Side-chain variants of a nanobody designed against heat shock protein 15

The target was heat shock protein 15 from Gammaproteobacteria: MSEGIRIDSWLWAARFFKTRSLAKQAVEGGKIQVDGAKAKPSKTVQPGSEVVIRKGDEQWTVRVEGLSNRRGPASIAQTLYQETEESRQQRQTKSEQRRLAHNANASPDHRPSKKERRDLARFKRDNDI

The starting binder was a nanobody (VHH) of 124 residues: EVQLVESGGRLVRTGGSLRLSCAASGFTFSDYSMGWFRQAPGKEREVVAAINSDDSTIWHADFVKGRFTISRDNAKNTVYLQMNSLKPEDTAVYYCAAKDGGVVFTHEEEYDYWGQGTQVTVSS

Predicted starting complex, target first:
């Protein structure tokens, strides 16, 4: 009774990981939740499943839209899921925060410009941080 | 011209079996994912089963698991639905649908081509 696709195969097909082995390692390492629970390598996903993927310092929350056990080009991989709006906003906020923090705290020879300081201040106000 | 023609729908008794067929023409069948949908009177159309272009990925709705089996024969350009242990609740018009590509989808909006449907009636 193996309806659906194994989570490690699906993560690979959706291009969250470059190899099935890396996807399996992420599942074994507790980086993957399916429908609110930590996934085991044998867990399968179905259309409508919610998958949370922790990858480095990023977190993706996606809904499974399509099933494939094959890894196609990025355009096909993108059809396999829909990222939640909250997840996308959170990732964008973190990415901008890292960019502005890097510019503000760069190497000893870099001094933040007036514009860079304004951008970081505005970003913090706009995102309540 | 793309055409999907369902056949095999008829009246059967509860517990009986049927096999539905959907003959496809007008496109390269082996490039398409196929689905079976059904619509009972007064209800929205719902997905029953789906199969990708090379039958490596198969999906069945929970309400038919263990009773219905989707399959395909790319040499005959035909998708099938084997229906066993039929119940009165399975009474509906059954539709065949096709979507370009090898990904299995379960929402009817994903499917581009549709058949006219075949009536299945399951009596008590």

The site consisted mainly of the target's Glu65–Arg70 loop, flanked by its N-terminal residues, by Gln46 and Pro47, and by the helical residues Ile76, Thr79 and Leu80. The binder met this surface chiefly through its CDR2 and CDR3 loops, with a backbone-to-backbone hydrogen bond joining its Val104 to target Leu67. Residues are numbered sequentially along each chain, without an antibody numbering scheme. All structures and changes in binding described here were computed, and none was measured.

1. The first variant carried His107Ala in CDR3, where the histidine had only grazed target Glu65. The predicted verdict was an impaired binder, and the starting design remained the running best. The variant could not be placed reliably on the target, and so slight an original contact did not explain the loss.

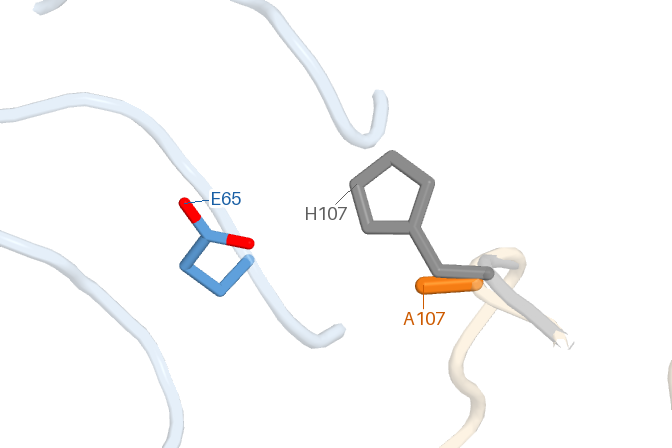
His107Ala overlaid on the earlier pose near target Glu65, with the old side chain in gray, the new one in orange and target residues in blue. The close-ups each come from a single predicted structure, whose polar contacts are dashed; only those that persist from model to model count as bonds in the text.

2. Ser56Gly removed a CDR2 side chain that lay at the edge of target Asn69 and Arg70. With this mutation, the complex was expected to form less readily, and serine was kept. No dependable pose emerged, although the added flexibility of glycine may have loosened the binder's loop.

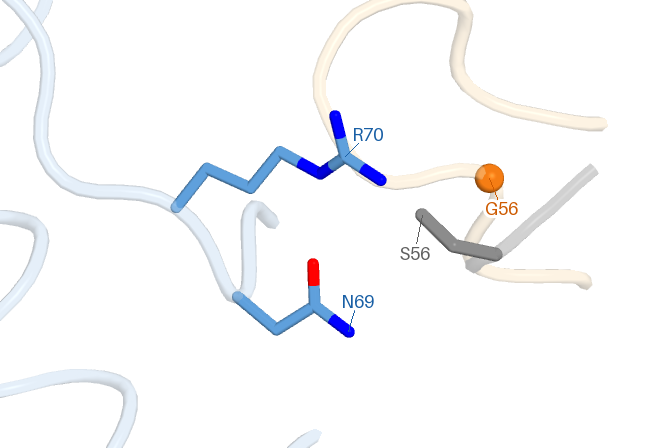
Ser56Gly overlaid on the earlier pose, with target Asn69 and Arg70.

3. Asp54Ile replaced the CDR2 aspartate that formed a salt bridge with target Arg70. Modeling suggested that the binder lost affinity, and the variant was set aside. Its binding geometry was uncertain, but isoleucine cannot pair with a positive charge, so loss of the bridge was the likely cause.

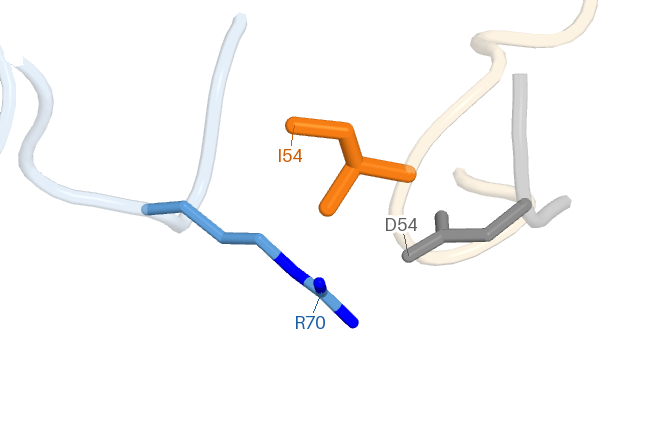
Asp54Ile overlaid on the earlier pose, with target Arg70.

4. Phe105Thr exchanged a CDR3 ring that rested on target Glu65 and Gly66 for a small polar side chain. In the calculations, this appeared to compromise binding, and phenylalanine stayed. The new contacts could not be assigned with confidence. Glycine leaves the target backbone exposed, and a broad ring probably covered it better than threonine could.

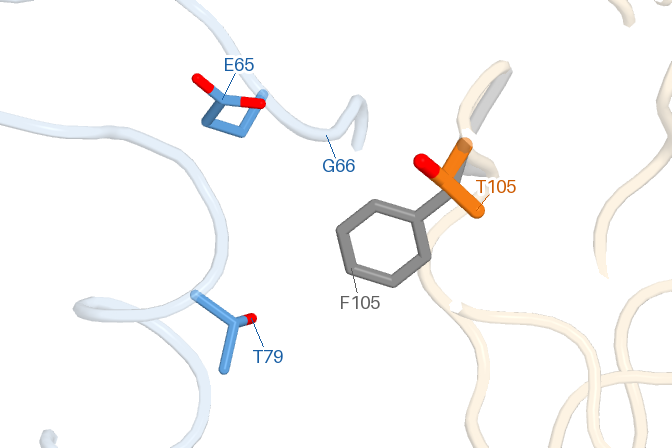
Phe105Thr overlaid on the earlier pose, with target Glu65, Gly66 and Thr79.

5. Thr57Ile altered a CDR2 residue that lay against target Ile5 and Leu67. The computed verdict was a greatly improved binder, which became the running best. Ile57 contacted target Leu67, Ser68 and Asn69, while binder Trp59 lost its hydrogen bond to target Gln46. Isoleucine keeps the branching of threonine but replaces the hydroxyl with a larger nonpolar group, which plausibly fitted better beside the leucine and along the loop.

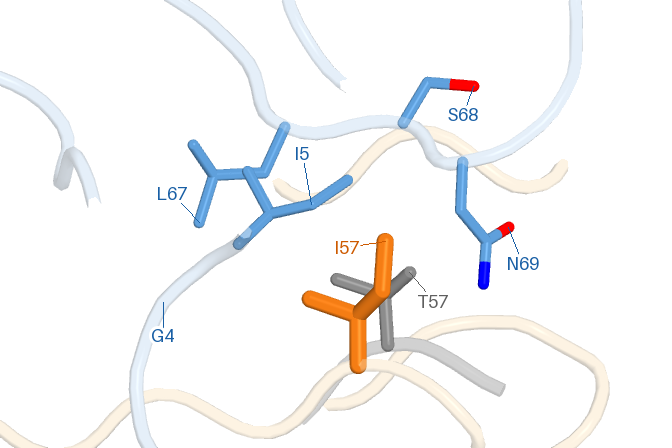
Thr57Ile with target Ile5, Leu67, Ser68 and Asn69.

6. Thr106His changed the CDR3 residue that sat against target Pro47. The resulting complex was predicted to form far less readily, and threonine was retained. Histidine still touched the same proline, so the contacts alone did not account for the drop; its ring may have been too bulky for the space.

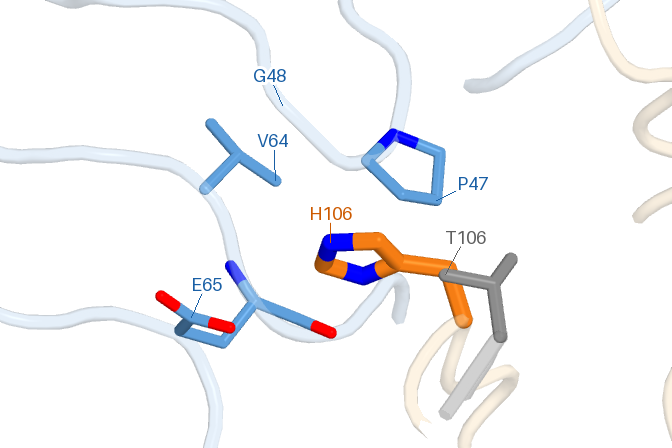
Thr106His with target Pro47, Gly48, Val64 and Glu65.

7. Ile57Asn put an amide in place of the isoleucine that lined target Leu67, Ser68 and Asn69. Modeling indicated a large loss of affinity, and Ile57 was kept. No trustworthy pose was obtained. Since asparagine is similar in size, and threonine had also fared much worse than isoleucine, this position seemed to need a nonpolar surface.

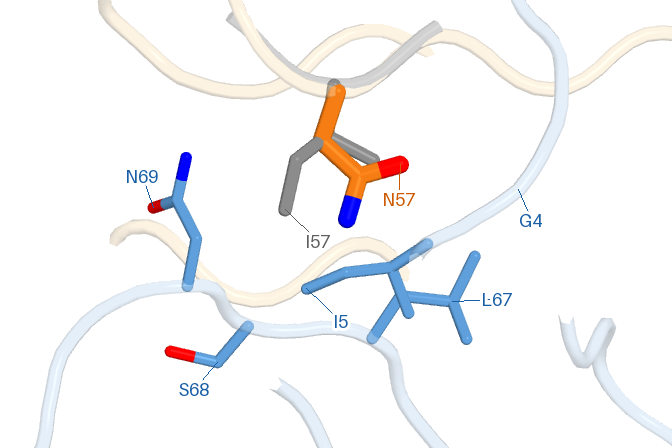
Ile57Asn overlaid on the earlier pose, with target Ile5, Leu67, Ser68 and Asn69.

8. Gly102Lys added a long, positively charged side chain to CDR3, where glycine had made only marginal contact with target Leu67. The mutation appeared to weaken predicted binding and was dropped. Lys102 reached target Arg70 and lay against it, bringing like charges together, and their repulsion probably outweighed the added contact.

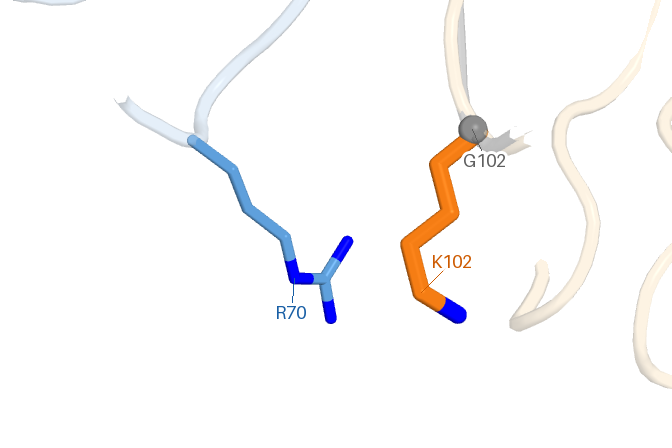
Gly102Lys with target Arg70.

9. Gly102Asn replaced the same glycine, on the fringe of target Leu67, with a neutral amide. The prediction was an improved binder, and this variant, which also carried Ile57, became the running best. Asn102 settled against target Arg70, although binder Trp59 no longer rested on target Gln46. Contact with the arginine was apparently useful when it came without a positive charge.

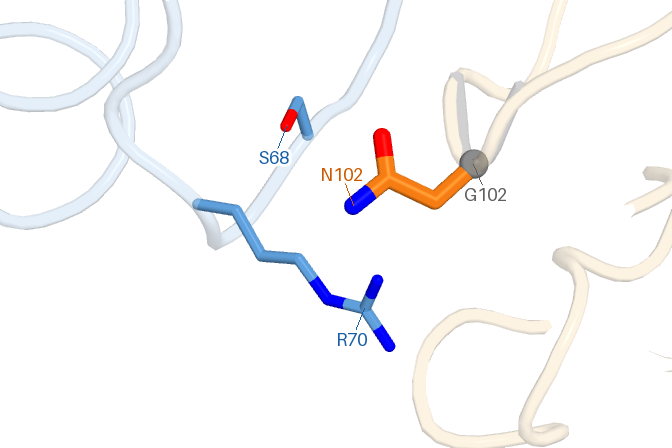
Gly102Asn with target Ser68 and Arg70.

10. His107Asn changed a histidine that, in the running best, now formed a hydrogen bond with target Glu65. The complex was expected to form about as readily as before, and the mutation was not adopted. Asn107 only brushed the glutamate, which suggested that the bond contributed little. Why asparagine was tolerated when alanine, in the starting design, was not remained unclear from the contacts.

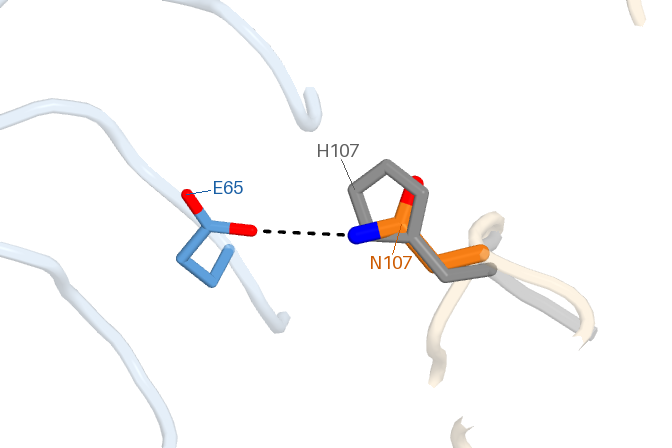
His107Asn with target Glu65.

11. Ser56Met replaced a serine that was by now hydrogen-bonded to target Asn69. Modeling suggested that the binder retained its affinity, and the running best was unchanged. Met56 scarcely met Asn69, but binder Asn52 gained a hydrogen bond to that target residue, and binder Asn102 gained bonds to target Ser68 and Asn69. Binder His107 lost its bond to target Glu65. These gains and losses may have roughly cancelled.

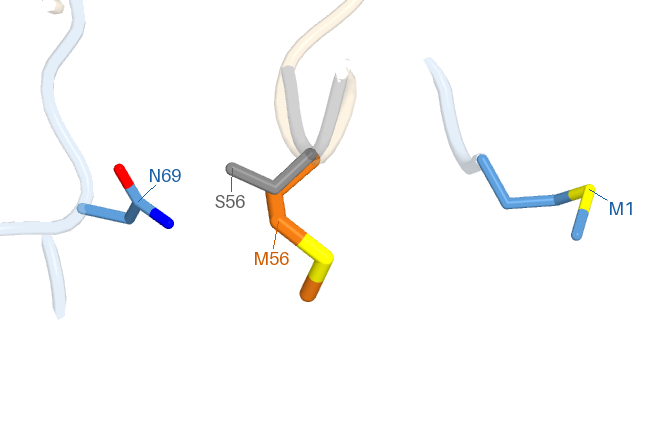
Ser56Met with target Met1 and Asn69.

12. Asn102Phe introduced an aromatic ring where asparagine had leaned on target Arg70. The change appeared neutral in the calculations, so Asn102 stayed. Phe102 spread across target Ser68, Arg70 and Ile76. There was evidently room for a ring, but the wider contact brought no predicted advantage by itself.

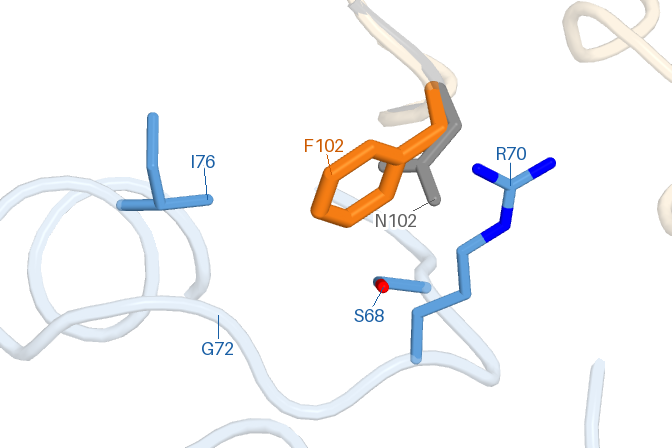
Asn102Phe with target Ser68, Arg70, Gly72 and Ile76.

13. Phe105Gly removed the ring that covered target Glu65, Gly66 and, in the running best, Thr79. The predicted verdict was a severely impaired binder, which was discarded. Gly105 kept only a faint contact with Glu65. Together with the threonine variant, this implied that the ring supplied packing that small residues could not replace.

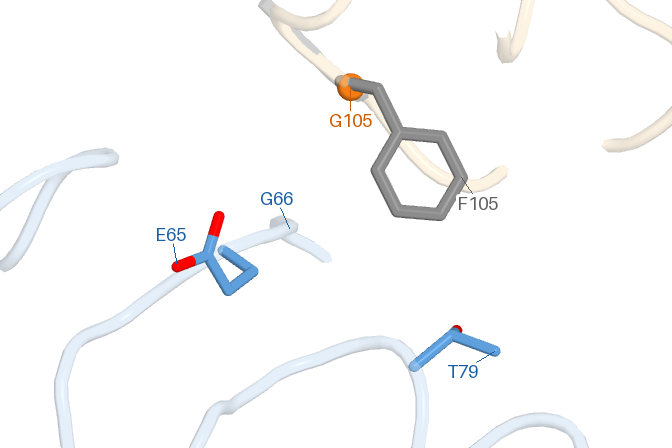
Phe105Gly with target Glu65, Gly66 and Thr79.

14. Asn102Gln+Val103Tyr changed neighboring CDR3 residues, of which the asparagine had touched target Arg70 and the valine target Gly66 and Leu80. With both mutations, the complex was predicted to form far less readily, and neither was kept. Gln102 stayed against Arg70 and formed a hydrogen bond with target Ser68, while Tyr103 met target Ser68, Ile76 and Leu80 but not Gly66. The tyrosine may have been too large for the valine's place, though this variant could not separate the two effects.

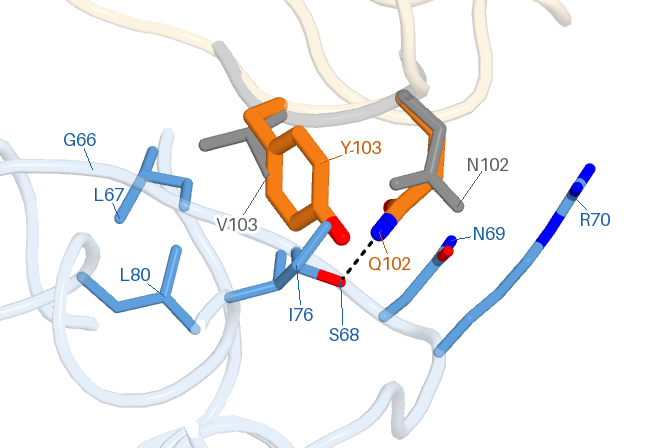
Asn102Gln+Val103Tyr with target Gly66, Ser68, Arg70, Ile76 and Leu80.

15. Asp54Tyr substituted an uncharged aromatic residue for the salt-bridge partner of target Arg70. Modeling pointed to reduced affinity, and aspartate was retained. Tyr54 made only glancing contact with the arginine, and binder Asn102 lost its packing against it too. As with isoleucine, the missing negative charge was the likely cause, and the bridge may also have held Arg70 in position for CDR3.

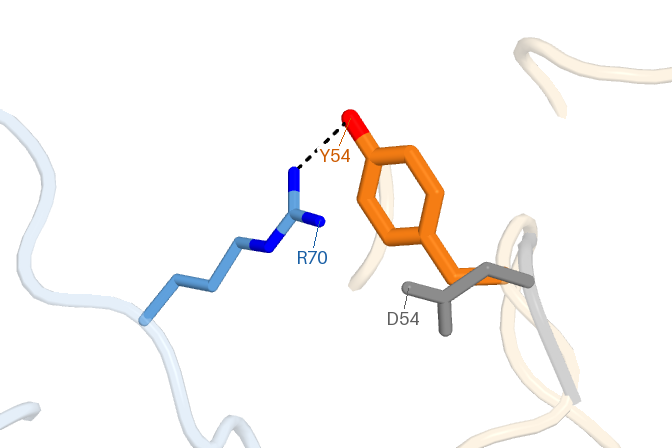
Asp54Tyr with target Arg70.

16. Asn102Tyr+Glu110Arg replaced the asparagine beside target Arg70 and reversed the charge of a CDR3 residue that had no consistent target contact. The pair appeared to boost computed binding and was carried forward in the new running best. Tyr102 lay across target Ser68, Arg70 and Ile76, whereas Arg110 just reached target Thr79. Phenylalanine at position 102 had touched the same residues without benefit, so the gain could have come from the tyrosine hydroxyl, the charge reversal or both.

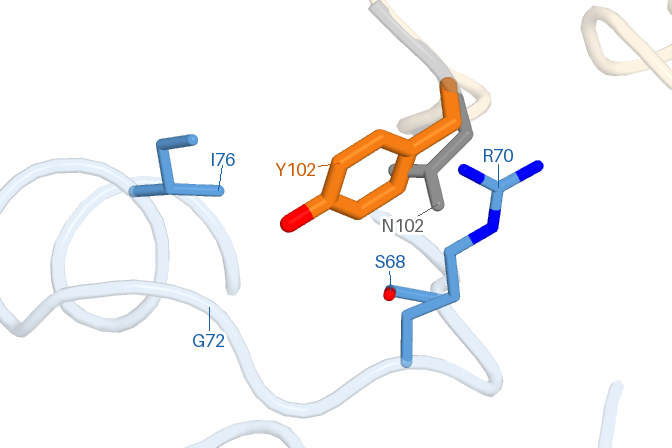
Asn102Tyr with target Ser68, Arg70, Gly72 and Ile76.

17. Val103Tyr was made singly in the running best, where valine still lay against target Gly66 and Leu80. The modeled verdict was a greatly impaired binder, and valine stayed. Tyr103 again left Gly66 and contacted target Ser68, Ile76 and Leu80, while binder Tyr102 lost its contact with Ile76. New packing of binder Phe105 on Leu80 and a hydrogen bond from binder Arg110 to the backbone of target Thr79 did not compensate. Crowding was a plausible cause, and this mutation could also have accounted for the loss in variant 14.

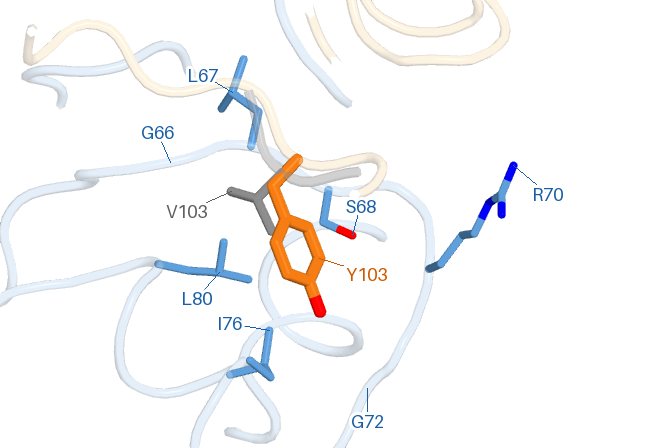
Val103Tyr with target Gly66, Ser68, Ile76 and Leu80.

18. Thr106Val exchanged a hydroxyl for a methyl group in the residue adjoining target Pro47. The complex was expected to form about as readily, so the running best kept threonine. Val106 preserved the proline contact. Set beside the histidine variant, this suggested that a compact, branched shape mattered more here than the hydroxyl.

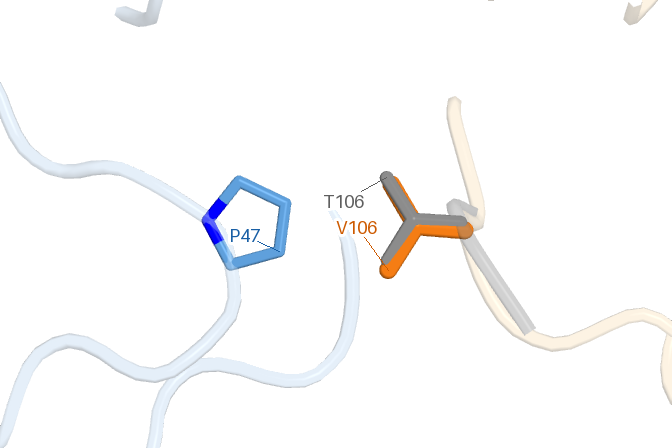
Thr106Val with target Pro47.

The best design overall was variant 16, which differed from the start by Thr57Ile+Gly102Tyr+Glu110Arg. It was predicted to bind far better than the starting design, and its interface was modeled with confidence.

Its sequence was: EVQLVESGGRLVRTGGSLRLSCAASGFTFSDYSMGWFRQAPGKEREVVAAINSDDSIIWHADFVKGRFTISRDNAKNTVYLQMNSLKPEDTAVYYCAAKDGYVVFTHEERYDYWGQGTQVTVSS

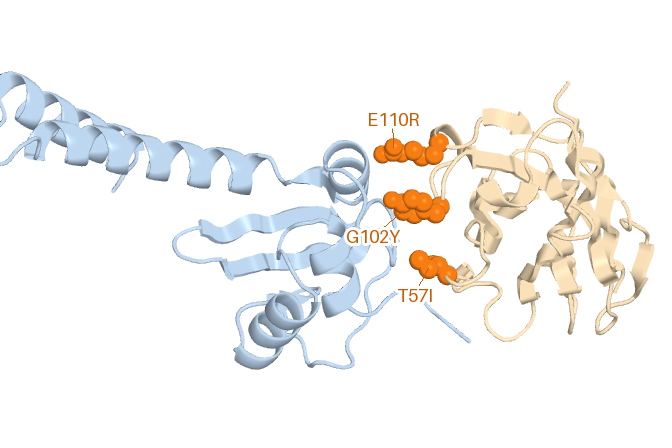
The whole final complex, with the target in pale blue, the binder in pale orange and the side chains that differ from the start as orange spheres.

Taken together, the predictions favored a binder that followed the target's Glu65–Arg70 loop with closely fitted side chains. In CDR2, they favored the negative charge of Asp54 opposite target Arg70 and the nonpolar Ile57 along target Leu67, Ser68 and Asn69. In CDR3, the backbone bond from Val104 to target Leu67 was best flanked by a compact Val103 against target Gly66 and Leu80 and an aromatic Phe105 over target Glu65, Gly66 and Thr79. A small branched residue at binder position 106, either threonine or valine, suited target Pro47, which binder Trp59 also contacted. Binder position 102 did best with an uncharged side chain that reached Arg70, although the advantage of tyrosine was seen only together with Arg110.

The predictions disfavored removing the binder's charge at position 54, placing a polar residue at 57 or a positive one at 102, adding a bulky ring at 103 or 106, and shrinking the side chain at 105. Positions 56 and 107 accepted methionine and asparagine, respectively, but cutting them back to glycine and alanine weakened predicted binding.